The target is a group 1 truncated hemoglobin from Roseibium.

Target sequence: MTGSKQTLYEKYGGFPGVRQVVTEFYERALDNDVVGHFFEDVNMARLIDHQTKMIAGLLGGPVEVSDARLAMAHAHLEVGHHHFDEIALILNETLTDAGFEKQDRVKAIAAVEARRSVIVRRSKAA

Starting minibinder: MSPRRRRLLFAAFLLVLFVAIFLGIPVPFEFDENDPDLDEYLDVYDYDADSPEYEEAFERSRRFFLRRLRRARRR

This is the structural model for those sequences.
Amino acid sequence: MTGSKQTLYEKYGGFPGVRQVVTEFYERALDNDVVGHFFEDVNMARLIDHQTKMIAGLLGGPVEVSDARLAMAHAHLEVGHHHFDEIALILNETLTDAGFEKQDRVKAIAAVEARRSVIVRRSKAA
Amino acid sequence: MSPRRRRLLFAAFLLVLFVAIFLGIPVPFEFDENDPDLDEYLDVYDYDADSPEYEEAFERSRRFFLRRLRRARRR
Repeated sequence: MTGSKQTLYEKYGGFPGVRQVVTEFYERALDNDVVGHFFEDVNMARLIDHQTKMIAGLLGGPVEVSDARLAMAHAHLEVGHHHFDEIALILNETLTDAGFEKQDRVKAIAAVEARRSVIVRRSKAA
Repeated sequence: MSPRRRRLLFAAFLLVLFVAIFLGIPVPFEFDENDPDLDEYLDVYDYDADSPEYEEAFERSRRFFLRRLRRARRR
């Protein structure tokens, strides 16, 4: 029923475009005073390489549009609302500099916001 | 959970976001911290990309992700 639509992957340069966005996002995030600590002692070159390859590998196989039930069982990540605010700012800045149109950036930010309540749950013993 | 594992799980969450963004689809995948296979997904981050261990670890990570993605999609 949903028609074939051009993915943001196809629209914004394929594998090289994905690699550029992922690289620039993490470089900004690592240097960011609010969220940089999440990547302390993380090998950023390995992270970027793995995530770029994983995204590209999924694009080579059939991934169908479906109703998403995106739930993270990560109540222990200690991520606050201000961290999510900063991730969204970094993402919007990265996509803007990569030439993404506003409506595409709005969709990307909405995807981040959809995960806020799942990730930012207060830590409790349970 | 070690601080390193926690950081890698946050990075895995961002991977899910990037997948959703670039493929333009809702991603029906979730990370379960109690999944017995989860360390196989995360171990790839211990290896340099040019090591022989990396390719095997990456393939296990890719299969883990795809298996979970397909299972969630069937709902």

Every structure and binding outcome described here was predicted by computation, not measured.

The first design combined A12L, A20Q and A49P. Binder A12 had grazed target Q51, A49 had grazed target D49, and A20 had no stable partner. It outperformed the start in silico and became the working design. Q20 lay against target A111 and hydrogen-bonded to R115, while P49 met target R46 and L12 remained marginal. Glutamine's longer reach plausibly helped, though no replacement was tested alone.

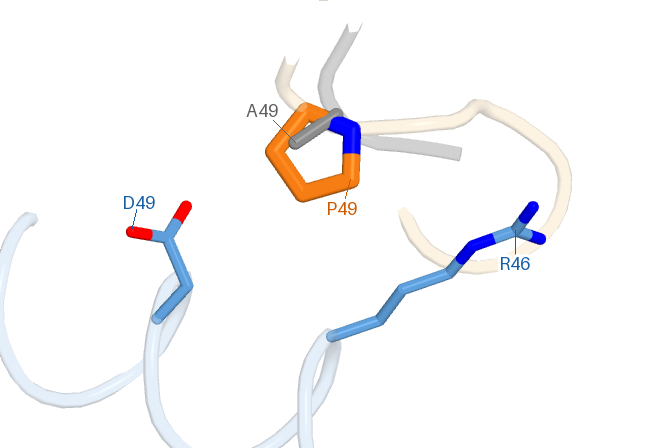
A49P, with the old side chain in gray, the new one in orange, and target R46 and D49 in blue. Here and below, any dashes link polar atoms that lie close in one sampled model; the text counts only contacts that most of the models share.

Next came V16I, F65M and R73A. Binder F65 had rested on target M54 and L58, whereas V16 only brushed target R115, and R73 target E64 and S66. Computed binding went up, and all three were kept. M65 and I16 retained their predecessors' partners, and A73 skimmed target P62. Flexible methionine may fit that hydrophobic patch more easily, but the contacts hardly explain the gain.

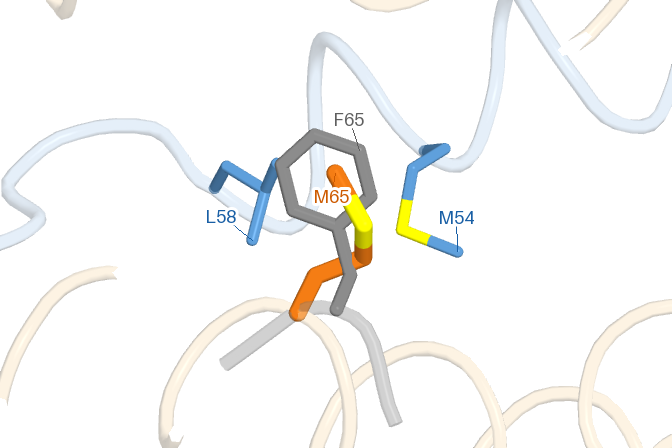
F65M beside target M54 and L58.

P49S then replaced the loop proline that leaned on target R46. The ranking was essentially unchanged, so proline stayed. Serine hydrogen-bonded to target D49, and binder D48 regained a salt bridge to target R46, suggesting an even trade of packing for polar contacts.

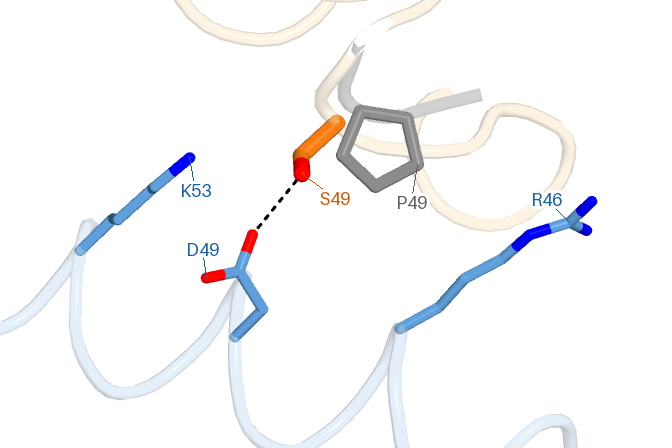
P49S with target R46, D49 and K53.

L9V, Y47W and D48E altered three peripheral residues: L9 had brushed target A75 and L77, and the other two target R46. Predicted binding held level, and none was adopted. V9 settled on target L77 and E48 formed a salt bridge with target R46, while W47 stayed marginal. Added contacts at these edges apparently counted for little.

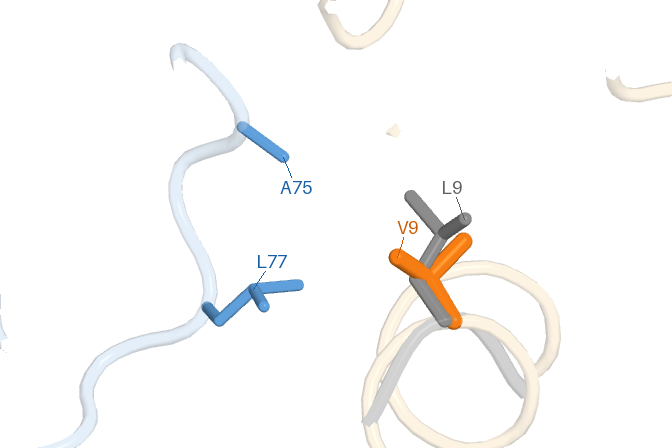
L9V near target A75 and L77.

Another design carried I21M, L23A and Y45D. Binder I21 had touched target L91 and A108, and L23 target Y9, I55, L58 and L59. Y45 had lain against target L47 and H50, its backbone hydrogen-bonded to R46. This design ranked far worse. M21 still reached target A108 and now L95, but A23 kept only target L59, and D45 had no lasting contact. Stripping two large side chains from the interface was the likely cost.

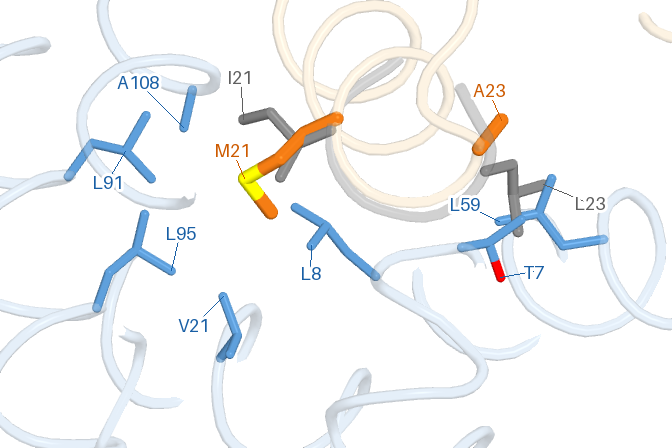
I21M and L23A among target residues including L59, L91, L95 and A108.

F10L changed only the first-helix ring nestled among target F38, F39, V79 and I87. The design was predicted to bind worse. Leucine held on to F38 alone, which suggests that this pocket needs the length and broad face of an aromatic side chain.

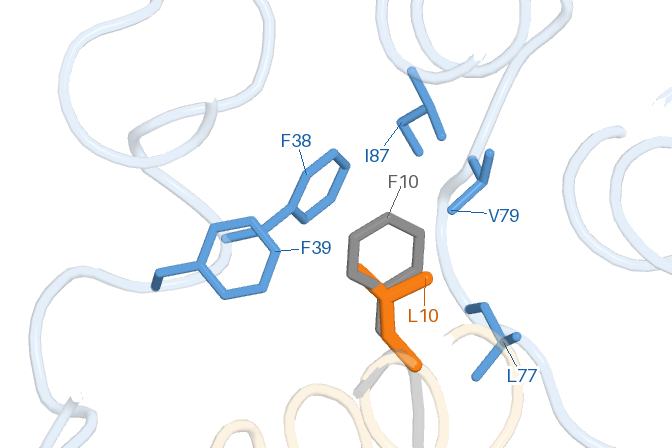
F10L with target F38, F39, L77, V79 and I87.

The same ring was replaced in F10E, together with L17M and Y41F. Binder L17 had contacted target V112, and Y41 had lightly touched target H50 and M54. Computed binding fell sharply. The binder could not be placed reliably, so no new contacts could be read. Burying a carboxylate in a hydrophobic pocket seems a likelier cause than the two conservative replacements.

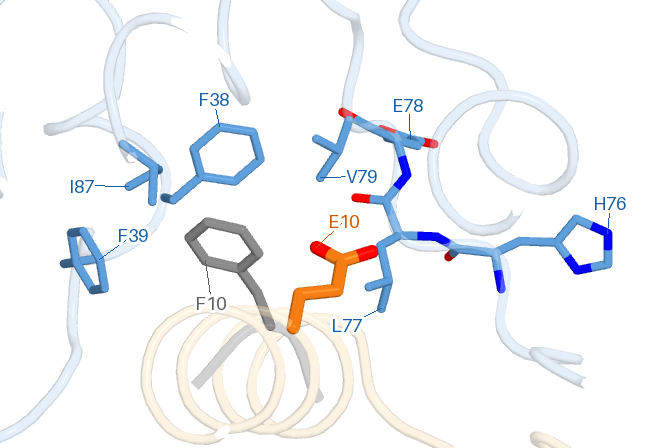
F10E laid onto the working design's pose, near target residues including F38, F39, V79 and I87.

F10I, L14V and Y41Q revisited two of those sites and added L14, which had sat against target F25, Y26, F39 and I87. The design underperformed badly in silico, again with an uncertain pose. Smaller, beta-branched side chains could both underfill the pocket and weaken the helix, although Y41Q may have contributed.

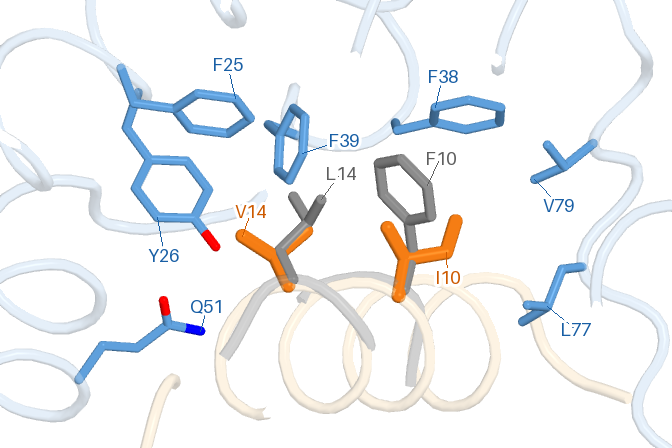
F10I and L14V with target residues including F25, Y26, F38 and F39.

F18K, F29N and Y45T replaced three aromatics. Binder F18 had contacted target V22, F25, Y26 and I55; F29, target A75, L77 and I119; and Y45, target R46, L47 and H50. By the score this design was far inferior, and it gave no trustworthy pose. A lysine charge in the hydrophobic F18 site was probably costly, but that cannot be separated from the loss of the other rings.

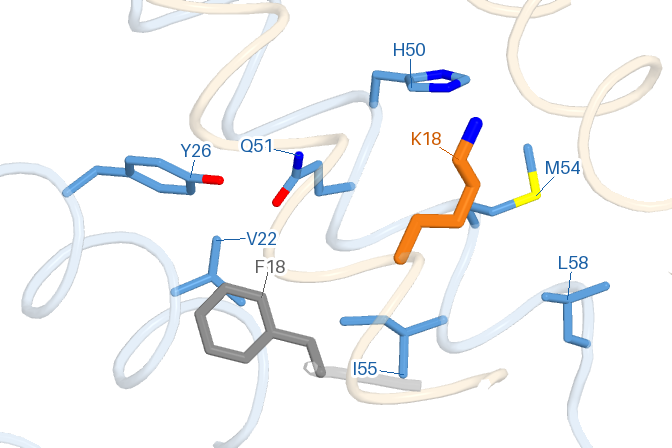
F18K laid onto the working design's pose, near target residues including V22, Y26 and I55.

F13I, E33D and L69A followed. Binder F13 had fitted against target F84, R115 and I119, E33 had hydrogen-bonded to target H76, and L69 had touched target P62. Predicted binding was much worse, with no dependable placement of the binder. All three side chains became shorter, so each may have fallen short of its partners.

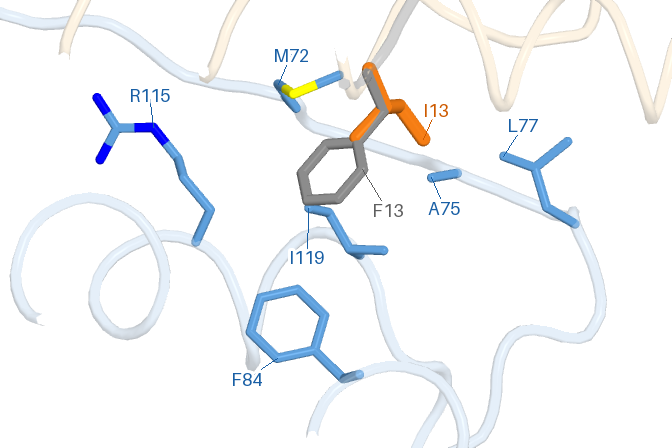
F13I with target residues including F84, R115 and I119.

L42F replaced a second-helix leucine that made no persistent contact with the target. This design ranked better and became the working design. F42 did not engage the target either, although binder L9 now rested on target L77. The ring may have steadied the binder's own fold; direct contacts do not account for the gain.

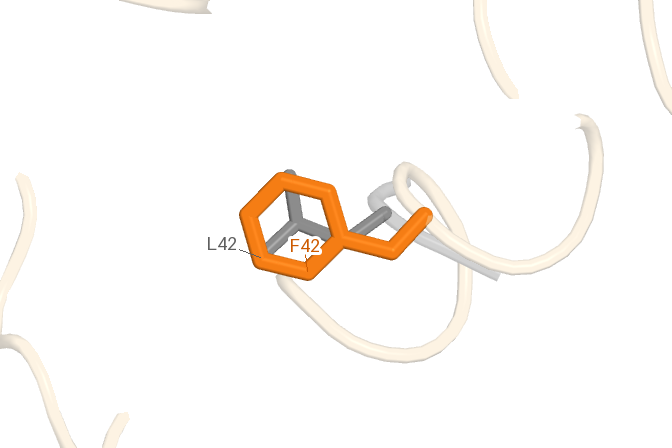
L42F, with no target residue near enough to be drawn.

On that background came P28G, D46N and M65F. Binder P28 had lain on target V65 and R69, D46 had grazed target R46, and M65 had covered target M54 and L58. Computed binding went down. N46 and F65 kept the same partners, but G28 only skimmed target R69, L70 and A71. Glycine may have cost the loop both packing and rigidity, though the return to F65 could also have mattered.

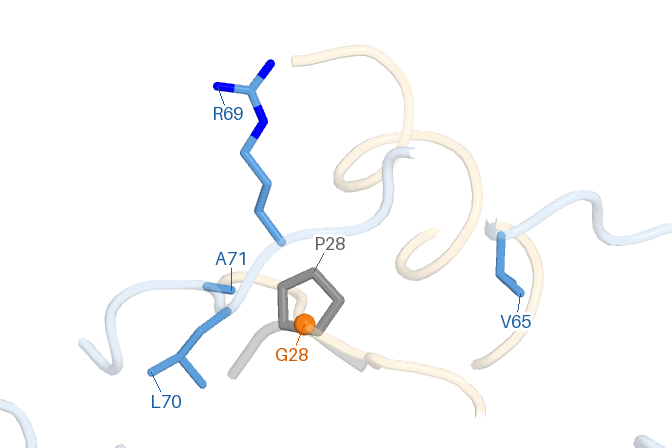
P28G beside target V65, R69, L70 and A71.

M65F was also tried with F13L, at the site lined by target F84, R115 and I119, and I25P, where isoleucine had contacted target G61 and P62. The design ranked far worse. L13 retained only target I119, P25 just brushed target V65, and binder F29 lost target L77 and I119. F65 kept methionine's partners. As with F13I, this hints that position 13 needs its ring, but neither replacement was isolated.

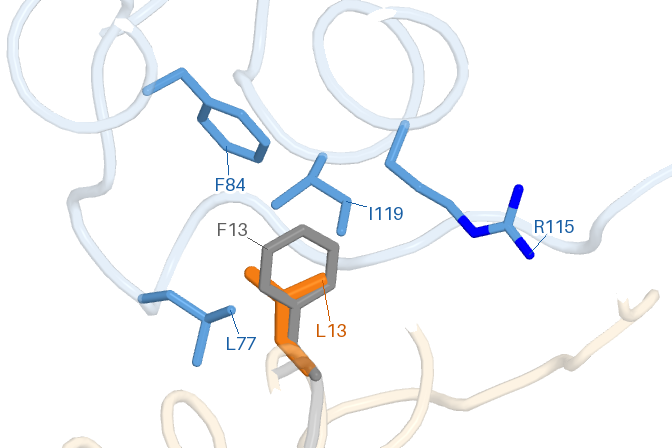
F13L with target L77, F84, R115 and I119.

Y47D replaced a loop tyrosine whose backbone hydrogen-bonded to target R46. It underperformed in silico. That bond survived, while binder I25 lost target G61 and binder E30 lost its salt bridge to target R69. The local contacts offer no explanation; another acid between binder D46 and D48 may have strained the loop.

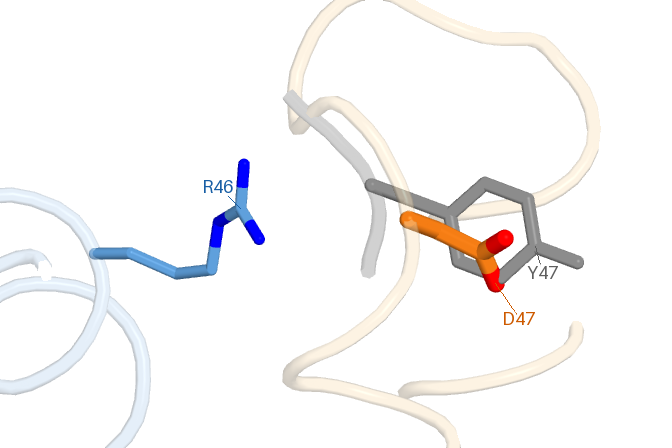
Y47D beside target R46.

R6K, L15V and R70H came together. Binder R6 had paired with target E78 and hydrogen-bonded to the backbone of target H76. L15 had spanned target Q51, M54 and I55, and R70 had grazed target P62. The design was predicted to bind far worse. K6 kept the salt bridge but not the hydrogen bond, V15 reached only target Q51, and binder A11, L14 and F18 each lost some packing. The first helix probably sat less snugly, which a new hydrogen bond from H70 to the backbone of target P62 did not offset.

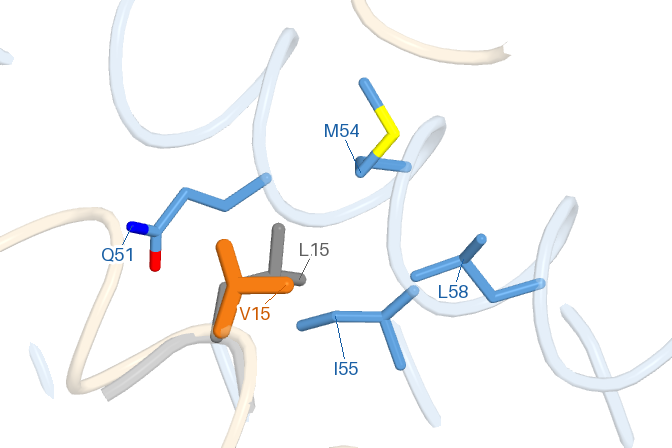
L15V with target Q51, M54, I55 and L58.

R75V replaced the binder's terminal arginine, which had been close to the like charge of target R69. The design ranked about the same and was not kept. Valine found no stable partner, and any repulsion at this chain end was presumably minor.

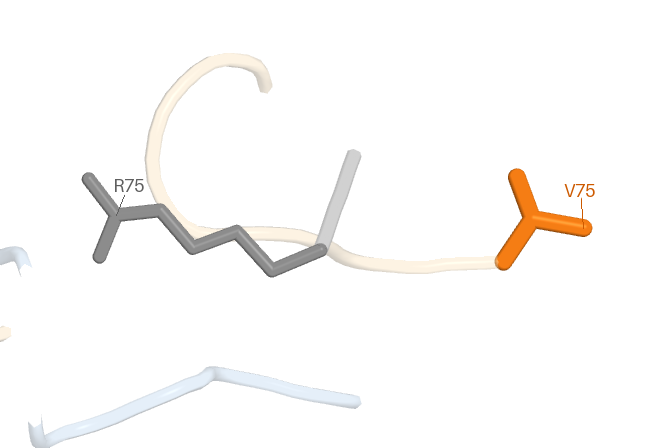
R75V, with the old binder laid onto the new pose and no target residue close enough to be drawn.

The best design overall was the one that introduced L42F, on top of A12L, V16I, A20Q, A49P, F65M and R73A. It ranked far better than the start, and its interface was predicted with confidence.

Final sequence: MSPRRRRLLFALFLLILFVQIFLGIPVPFEFDENDPDLDEYFDVYDYDPDSPEYEEAFERSRRFMLRRLRRAARR

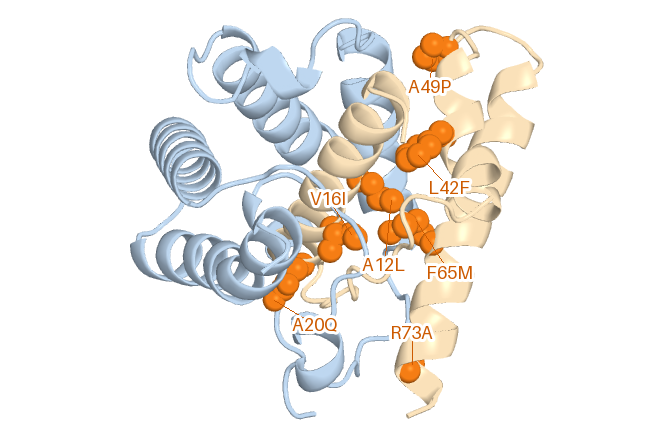
The whole final complex, with the target pale blue, the binder pale orange, and side chains that differ from the start as orange spheres.

The predictions favor a binder whose first helix fills this target's hydrophobic surface with large nonpolar side chains: aromatics at 10, 13, 18 and 22, and leucines at 14, 15 and 23. The evidence is cleanest for F10; F22 was never varied, and the rest were changed only in combinations. Around that core, the models favor retaining binder I25, P28 and F29 in the loop, Y45 against target H50, and M65 against target M54 and L58. Polar side chains suit the rim, where binder R6 reaches target E78, Q20 target R115, and E33 target H76. Phenylalanine is preferred to leucine at binder position 42, despite its lack of a steady target contact, while positions 49 and 75 allow some latitude. The predictions argue against shrinking the core side chains, placing charges among them, or putting aspartate at binder position 47.